The binder covers a surface of a ribosomal protein bS18-alanine N-acetyltransferase from the Parcubacteria group, where a strand near the start of the chain lies beside a helix. Hydrophobic side chains sit here among lysines and arginines. The binder is a nanobody, with residues numbered sequentially along its chain. All structures and binding effects come from computation, not measurement, and may be mistaken.

Target sequence, possibly one domain of the protein: MKSKLIIRKFSASDMERIVEIEKASFPQGAYSKTRLKNLSKKHPNDFLIAQLADEIVGYVIAYHKAGKIDFDSLAVDKKYRKLGIGKKLVEFVLNRFRKKGLKKASLEVRSSNKKAIAFFQNLGFKTTKVIKHYYRDGEDAYLMEKI

Starting nanobody: QVQLQESGGGLVQAGGSLTLSCAVSGLTDDVWGNGWFRQAPGKEREFVAAIDNYFGRTYYTDSVKGRFTISRDNAKNTVFLQMNSLKPEDTAVYYCAAADVFIVDEPVPPEDYNYWGQGTQVTVSS

Modelled complex:
């Protein structure tokens, strides 16, 4: 049976599942439940859920900041990777903001995260800056941007 | 909240044309797709057409394909239904609807439309 991929806004009942995906996706530096809650309150229209049938399988937090779409967090449950869910989330966000006249996008990614870097490169992002010691453990971030 | 107001209904001869408009107001960032539905007397409400607001994909029920066109003016937050080659069986109250979900590559099912207008009457005389 083929499940349809639904994109919708975050609701409070999603939090437990989102924390689970966040912790599994970012073993170093996962956002706390409190941080995620604050983001959902500050950006209620920009915390988006990917859902297959009754199961939450991914999310993206991306909002307008300083003239750009700031991709703050993006994660897909490991069981559902390679289905293009991350790509669909990014494309939806980019299209949504383009309709509002905003084309530039940016994100930070760990310099060691080769899979994430390749993923965003395939979506037209380019590394434009190295931010030294950006993460608490001292790792550099790549700033990746799309015009 | 999202508010929807239809206009443009009326009496028209069979074979004629009519354009319905739907003004979308309120929390318009919550509107990710729009649809038109209709209900003839004594019948259940049926799907007519849908459009998603970000990719512009359109969907139609078979009985209106080639005759009706849904469109949206994002700057004016207005949804249109252009109805051509009207038939008496198109007589119904037409409702504008909005959804705050997106389904990849498929139309939003009727049960997921969360916002509804009050309807506008379309009467097609023979």
């Amino acid at each position: 049976m083929k499940s349809k991929l639904i994109i919708r806004k975050f609701s409070a009942s999603d939090m437990e599942r989102i924390v689970e995906i966040e912790k599994a996706s970012f073993p170093q530096g996962a956002y706390s439940k409190t941080r995620l809650k604050n983001l959902s309150k500050k950006h209620p229209n920009d915390f988006l859920i990917a859902q297959l049938a009754d199961e939450i399988v991914g999310y993206v937090i991306a909002y307008h900041k300083a003239g750009k779409i700031d991709f703050d967090s993006l994660a897909v449950d490991k069981k559902y990777r390679k289905l293009g869910i991350g790509k669909k989330l990014v494309e939806f966000v980019l299209n949504r903001f383009r309709k509002k006249g905003l084309k530039k996008a940016s994100l930070e990614v760990r310099s060691s995260n080769k899979k994430a870097i390749a993923f965003f490169q395939n979506l037209g992002f380019k590394t434009t800056k190295v931010i030294k010691h950006y993460y608490r453990d001292g790792e550099d971030a790549y700033l990746m941007e799309k015009i | 909240q999202v508010q929807l107001q239809e206009s443009g209904g009326g009496l028209v001869q069979a074979g004629g044309s009519l354009t319905l408009s739907c003004a979308v107001s309120g929390l318009t960032d919550d509107v990710w797709g729009n649809g038109w539905f209709r209900q003839a007397p004594g019948k259940e409400r049926e799907f007519v057409a849908a459009i998603d607001n970000y990719f512009g994909r359109t969907y139609y029920t078979d009985s209106v394909k080639g005759r009706f066109t849904i469109s949206r003016d994002n700057a004016k937050n207005t949804v249109f239904l252009q109805m051509n080659s009207l038939k008496p069986e198109d007589t119904a109250v037409y409702y504008c609807a909005a959804a705050d979900v997106f389904i990849v590559d498929e139309p939003v099912p009727p049960e997921d439309y969360n916002y509804w207008g009050q309807g506008t009457q379309v009467t097609v005389s023979s």

In the starting model, the binder's CDR3 loop runs along the target strand, with F102 and V104 making backbone hydrogen bonds to target I7 and L5. W32 of CDR1 rests on the strand and on helix residue F92, while Y54 and F55 of CDR2 lie against the helix. The binder's D29, D30 and E106 form salt bridges with target K100, K9 and K4, respectively.

## Variant 1: F102Y and D112E

With F102Y and D112E, both in CDR3, the nanobody is predicted to bind better. Tyrosine keeps the phenylalanine's backbone bond to target I7 and its packing against I7 and F92. Residue 112 has no lasting target contact in either form. Elsewhere, binder V104 gains packing on I7 and D105 forms a salt bridge with target K88, which may account for the gain. Both replacements are carried forward.

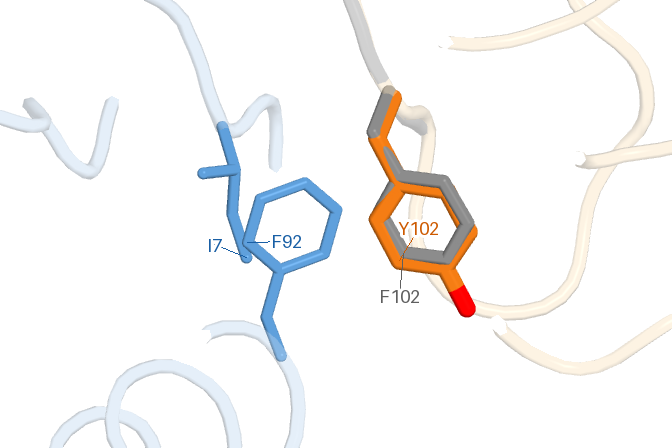
F102Y beside target I7 and F92, with the old side chain in gray, the new one in orange and target residues in blue. Throughout, dashed lines are the polar contacts of just the one model drawn; the text counts only contacts that most of the models share.

## Variant 2: V101R and Y102F

The predicted effect of V101R and Y102F in CDR3 is negative relative to the best design so far. Valine only grazes target I6, I7 and R8, whereas arginine reaches I6 and R8 and brings its positive charge close to that of R8. Repulsion is a plausible cost. The return to phenylalanine leaves the contacts at 102 intact, though it may also contribute. Variant 1 is retained.

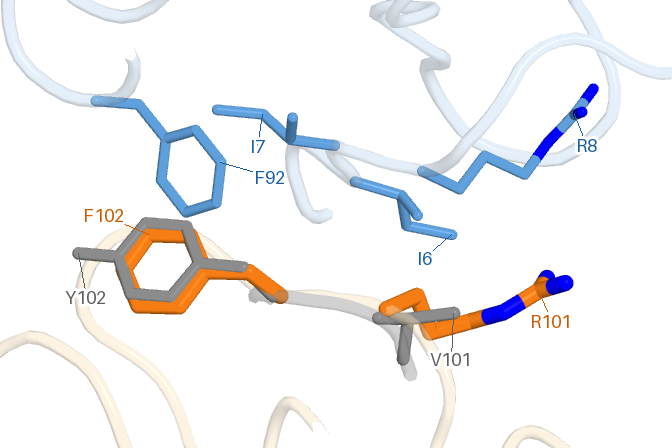
Y102F and V101R with target I6, I7, R8 and F92.

## Variant 3: F55W and Y102T

Combining F55W in CDR2 with Y102T in CDR3 gives a variant predicted to bind worse. F55 lies across target E91, F92 and N95, but the bulkier tryptophan holds only F92. Threonine preserves the contacts with I7 and F92, although it offers less hydrophobic surface than a ring. A new backbone hydrogen bond between binder N53 and target K99 evidently does not compensate, and the pair is dropped.

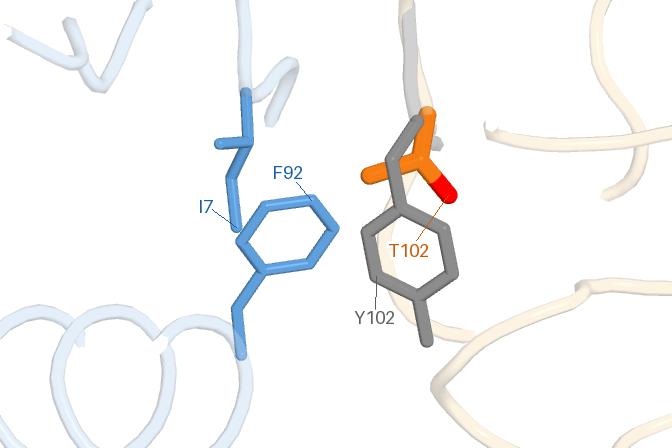
Y102T with target I7 and F92.

## Variant 4: F55H and E106Y

For F55H in CDR2 and E106Y in CDR3, the predicted effect is about neutral. The more polar histidine makes no stable contact with the helix. Tyrosine still lies against target K4 but cannot form the glutamate's salt bridge. The V104 contact with target I7 and the D105 bridge to K88 also disappear, while binder N53 gains a backbone bond to K99. The contacts do not explain why so much loss costs so little. Variant 1 stays in place.

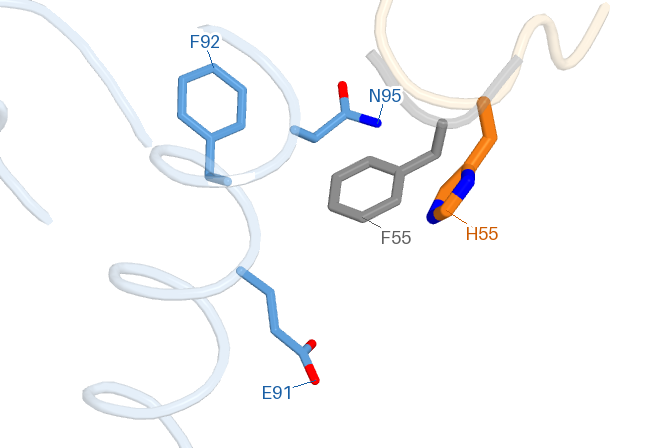
F55H with target E91, F92 and N95.

## Variant 5: F55G and V101T

The nanobody carrying F55G and V101T is predicted to bind much worse. Glycine removes the CDR2 ring that covers target E91, F92 and N95, while threonine, like valine, merely brushes the strand. Histidine at 55 lost the same contacts without a net penalty, so their loss is an incomplete explanation. Glycine may also loosen the loop, or the added polarity at 101 may be unfavorable. Neither replacement is kept.

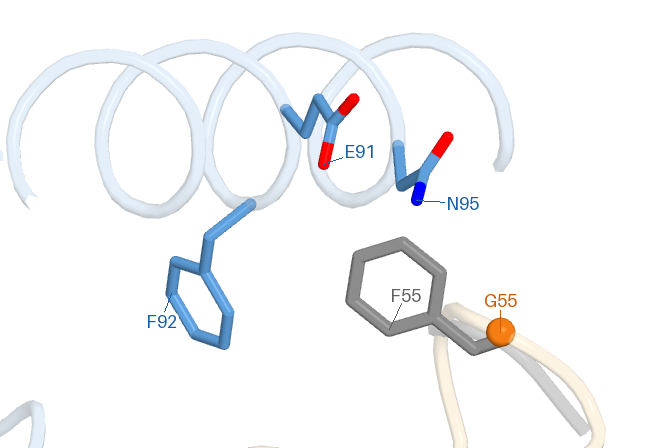
F55G with target E91, F92 and N95.

## Variant 6: N53Y and Y102K

N53Y in CDR2 together with Y102K in CDR3 has a strongly negative predicted effect. The complex cannot be modelled reliably, so the new contacts are unknown. Binder N53 originally just reaches target K99, and Y102 sits on I7 and F92. A lysine would put charge on that hydrophobic patch, amid an already positive surface, although the bulk added at 53 could also interfere. The variant is discarded.

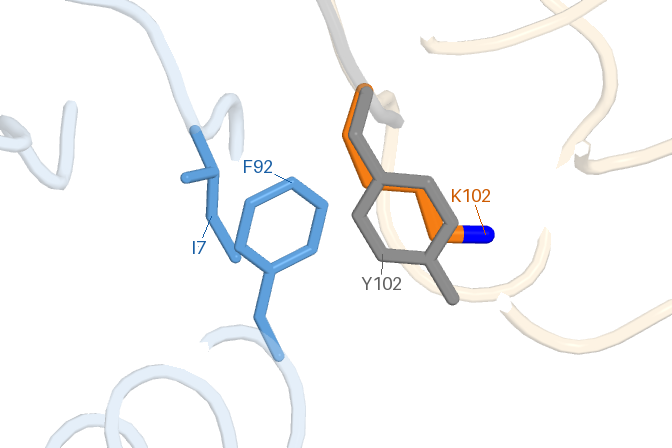
Y102K with target I7 and F92.

## Variant 7: Y54D and Y102D

With aspartate at both positions, Y54D and Y102D, the design is predicted to bind far worse, and its placement on the target is uncertain. The original tyrosines cover target F92 from CDR2 and CDR3, with Y54 also meeting N95 and R96 and Y102 meeting I7. Negative charge might seem suited to a basic surface, but short carboxylates probably cannot substitute for this packing. Both tyrosines stay.

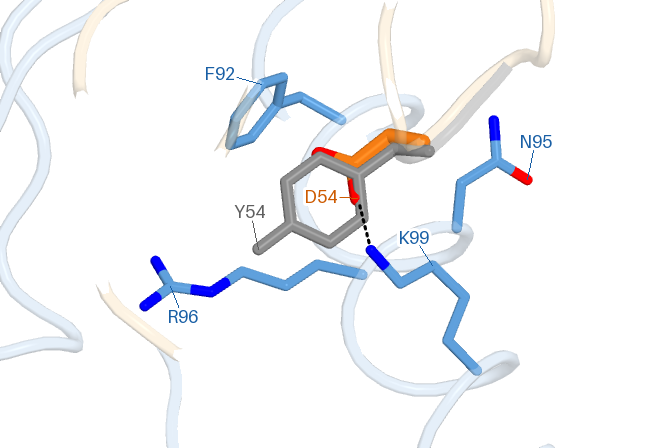
Y54D with target F92, N95, R96 and K99.

## Variant 8: Y54W and I103E

The predicted effect of Y54W in CDR2 and I103E in CDR3 is strongly negative. Tryptophan keeps the packing on target F92 and R96, extends to K99, and makes backbone hydrogen bonds with N95 and K99. Glutamate meets K4 and I6 as isoleucine did, and binder V101 now packs against R8. These contacts do not account for the decline. A carboxylate beside hydrophobic I6, or an oversized ring at 54, could be responsible. The pair is set aside.

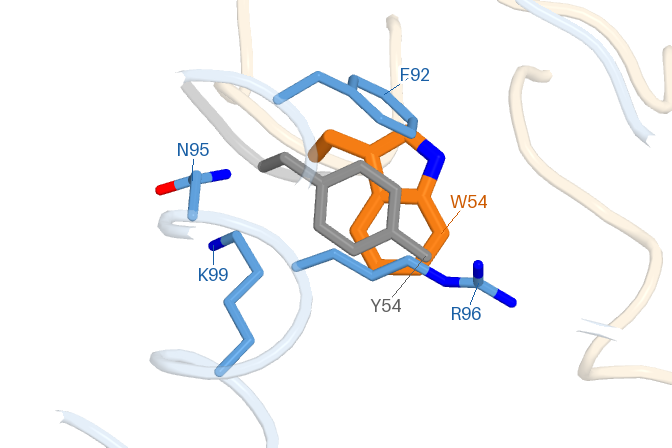
Y54W with target F92, N95, R96 and K99.

## Variant 9: D30N and Y102K

When D30N in CDR1 accompanies Y102K, the nanobody is predicted to bind much worse, and no dependable model of the complex emerges. Asparagine lacks the charge that pairs D30 with target K9. Lysine at 102 has now given this result with two different partners, which suggests that it suits I7 and F92 poorly, though it is never tested alone. Variant 1 remains the best design so far.

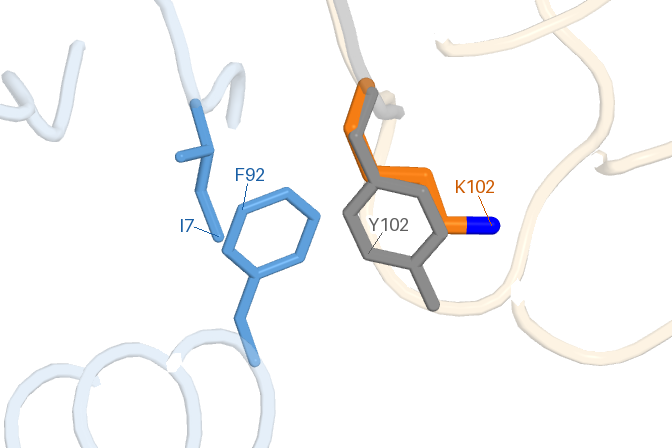
Y102K with target I7 and F92.

## Variant 10: V101A and Y102T

V101A and Y102T, neighbors in CDR3, have a large negative predicted effect. The binding arrangement is too uncertain for new contacts to be assigned. Threonine at 102 still reached target I7 and F92 in variant 3, where V101 was present. Shrinking both side chains may leave too little to hold this stretch against the target strand, even though V101 itself makes only light contact. Neither is adopted.

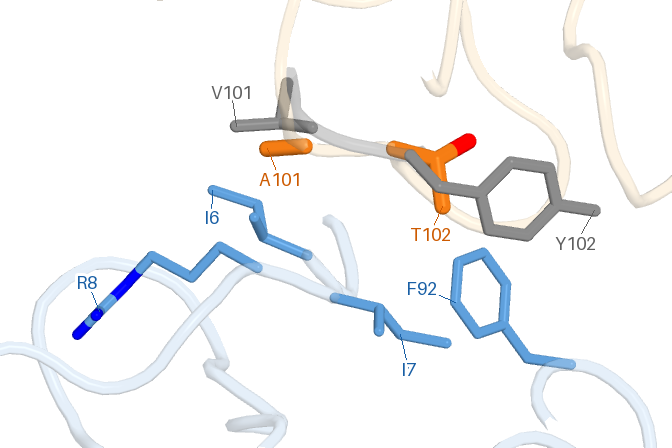
Y102T and V101A with target I6, I7, R8 and F92.

## Variant 11: I103V and E106D

Shortening two CDR3 side chains through I103V and E106D yields a design predicted to bind better. Valine keeps the packing on target K4 but gives up I6. Aspartate also stays against K4, without the glutamate's salt bridge. Because contacts are only lost, they do not explain the improvement, although valine does suit an extended backbone. Both replacements enter the best design so far.

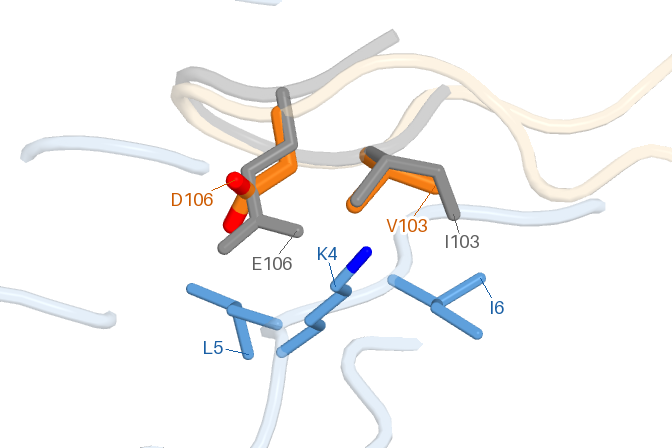
I103V and E106D with target K4, L5 and I6.

## Variant 12: V103A and P107Y

Against variant 11, the predicted effect of V103A and P107Y in CDR3 is negative. Alanine loses the packing on target K4 and only skims L5 and I6. Residue 107, previously in marginal contact with K4, now makes a backbone hydrogen bond to it, and binder P109 settles on K4 and I6. Losing the branched side chain or the proline's rigidity may outweigh these additions. The pair is not kept.

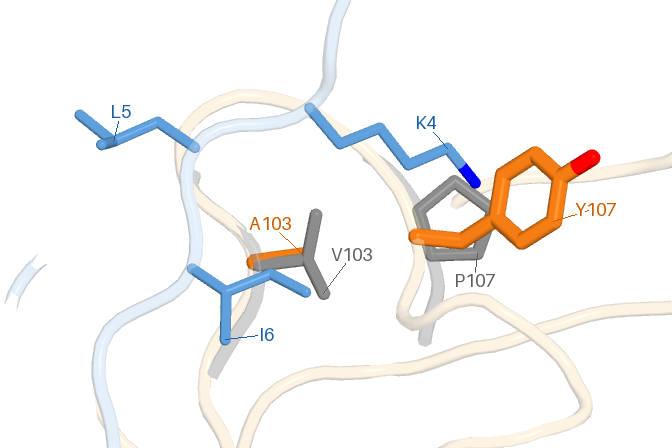
V103A and P107Y with target K4, L5 and I6.

## Variant 13: Y102H and V103D

The variant with Y102H and V103D is predicted to bind far worse and cannot be placed on the target with confidence. Both replacements add polarity to the CDR3 segment that covers target I7, F92 and K4. Aspartate also favors strand conformations less than valine does, so it may weaken the backbone pairing on either side. Variant 11 is retained.

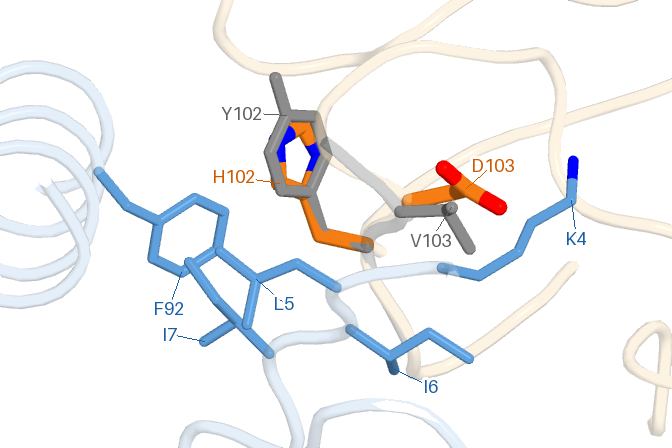
Y102H and V103D with target K4, L5, I6, I7 and F92.

## Variant 14: N53L and Y54I

N53L and Y54I, both in CDR2, have a strongly positive predicted effect. Leucine, like asparagine, makes only slight contact with target K99. In variant 11, Y54 packs on F92, N95, R96 and K99 and has a backbone hydrogen bond with N95. Isoleucine keeps the packing on F92, N95 and R96 and loses the rest. A compact hydrophobic side chain may fit the helix more closely, but the contacts do not establish this, and leucine may share the credit. Both are carried forward.

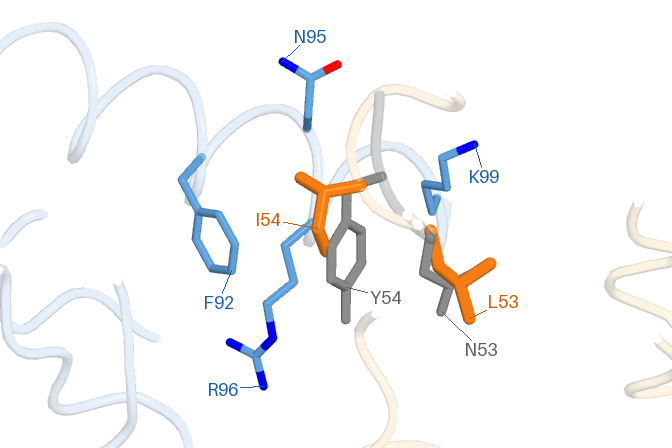
Y54I and N53L with target F92, N95, R96 and K99.

## Variant 15: W32K and F55K

Introducing W32K in CDR1 and F55K in CDR2 leaves the nanobody predicted to bind much worse than variant 14. The tryptophan spans target I7, R8, K9, L48 and F92, of which lysine retains only F92. K55 hardly reaches E91 and N95, and binder I54 loses its contact with R96. Reduced packing and added positive charge near a basic surface are both likely costs. The variant is discarded.

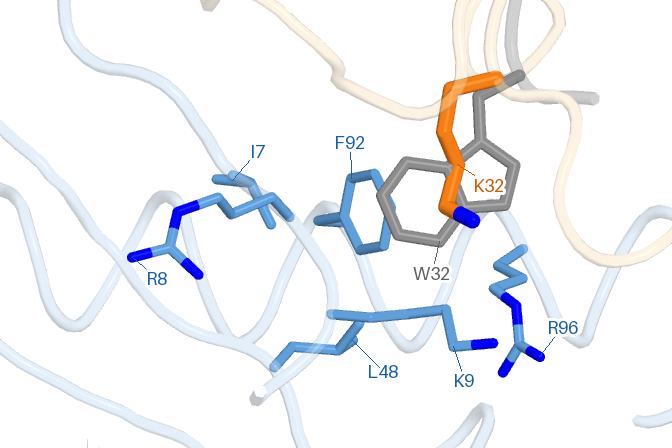
W32K with target I7, R8, K9, L48, F92 and R96.

## Variant 16: W32Y and D106P

For W32Y in CDR1 and D106P in CDR3, the predicted effect is strongly negative. Tyrosine, although aromatic, also keeps only target F92, suggesting that a single ring cannot span this site. Proline loses the aspartate's contact with K4. Binder E112 forms a salt bridge with K4, but the bridge from D105 to K88 is lost. Variant 14 stays in place.

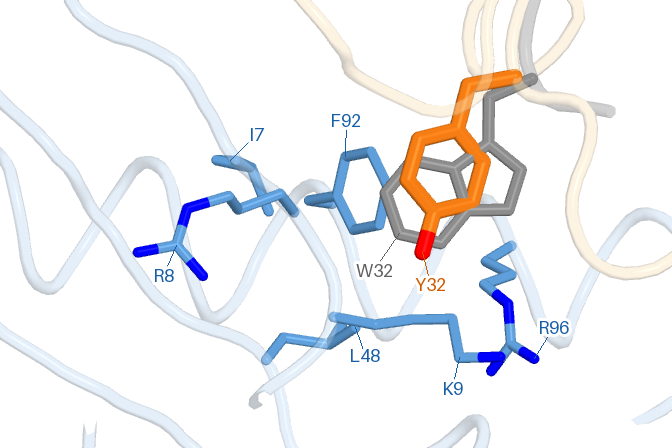
W32Y with target I7, R8, K9, L48, F92 and R96.

## Variant 17: V103T and D105H

With V103T and D105H in CDR3, the design is predicted to bind far worse. Threonine resembles valine in shape and still lies against target K4. Histidine replaces the salt bridge to K88 with a glancing contact. That is the clearest change, but variant 4 lost the same bridge without a net penalty, so the hydroxyl at 103 may matter too. Neither replacement is kept.

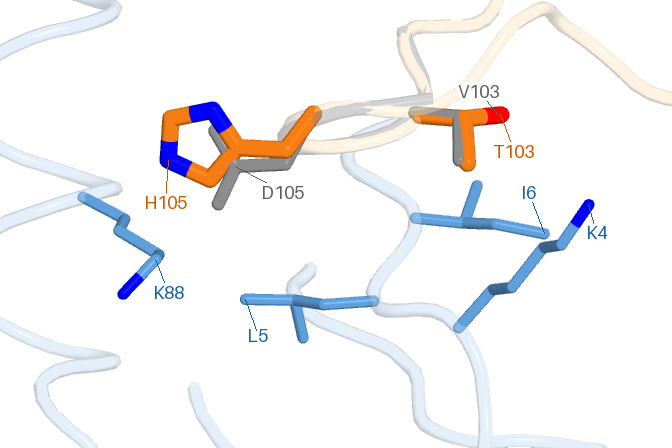
V103T and D105H with target K4, L5, I6 and K88.

## Variant 18: W32Q and F55T

The predicted effect of W32Q in CDR1 and F55T in CDR2 is large and negative. Glutamine leaves the target strand and L48, only brushing F92 and R96, and threonine has no persistent target contact. Binder L53 gains a backbone bond to K99, which probably does little to offset the loss of both aromatic surfaces. The pair is dropped.

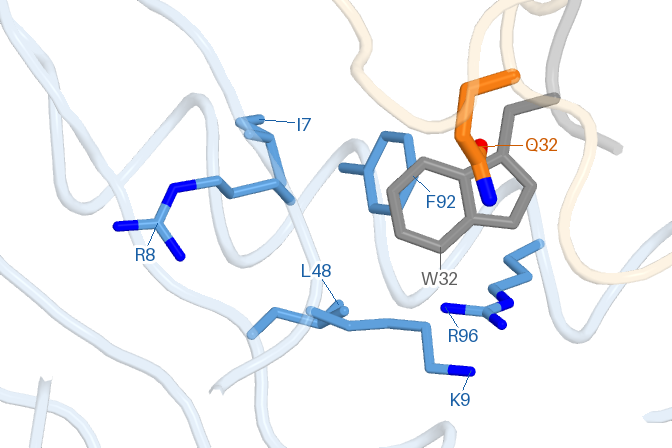
W32Q with target I7, R8, K9, L48, F92 and R96.

## The resulting design

Variant 14 is the best overall. It carries N53L, Y54I, F102Y, I103V, E106D and D112E, has a confidently modelled interface, and is predicted to bind much better than the starting nanobody.

Final sequence: QVQLQESGGGLVQAGGSLTLSCAVSGLTDDVWGNGWFRQAPGKEREFVAAIDLIFGRTYYTDSVKGRFTISRDNAKNTVFLQMNSLKPEDTAVYYCAAADVYVVDDPVPPEEYNYWGQGTQVTVSS

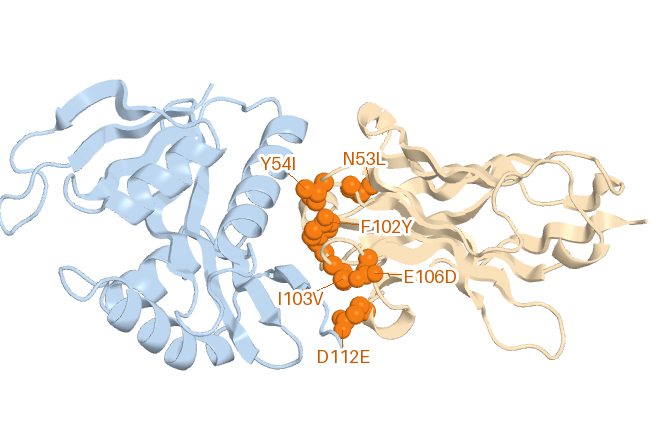
The whole final complex, with the target in pale blue, the binder in pale orange and side chains that differ from the start as orange spheres.

Because replacements always come in pairs, preferences at single positions are inferences. The predictions favor a binder that pairs its backbone with target L5 and I7 and covers the hydrophobic patch around I7 and F92. In CDR3, this means an aromatic residue at 102, with valines at 101, 103 and 104. In CDR1 it means tryptophan at 32, since every alternative tried loses the packing on the strand and L48. Against the helix, the predictions favor leucine and isoleucine at 53 and 54. Phenylalanine is retained at 55, although histidine is tolerated in one pairing.

Acidic binder residues appear best placed at the margins, with D30 at target K9, D105 at K88 and D106 against K4. The predictions disfavor charged or small side chains at 102, polar ones at 103, and positive charge near target R8. Extra contacts alone are a poor guide, as two of the predicted improvements come with smaller side chains that touch less of the target.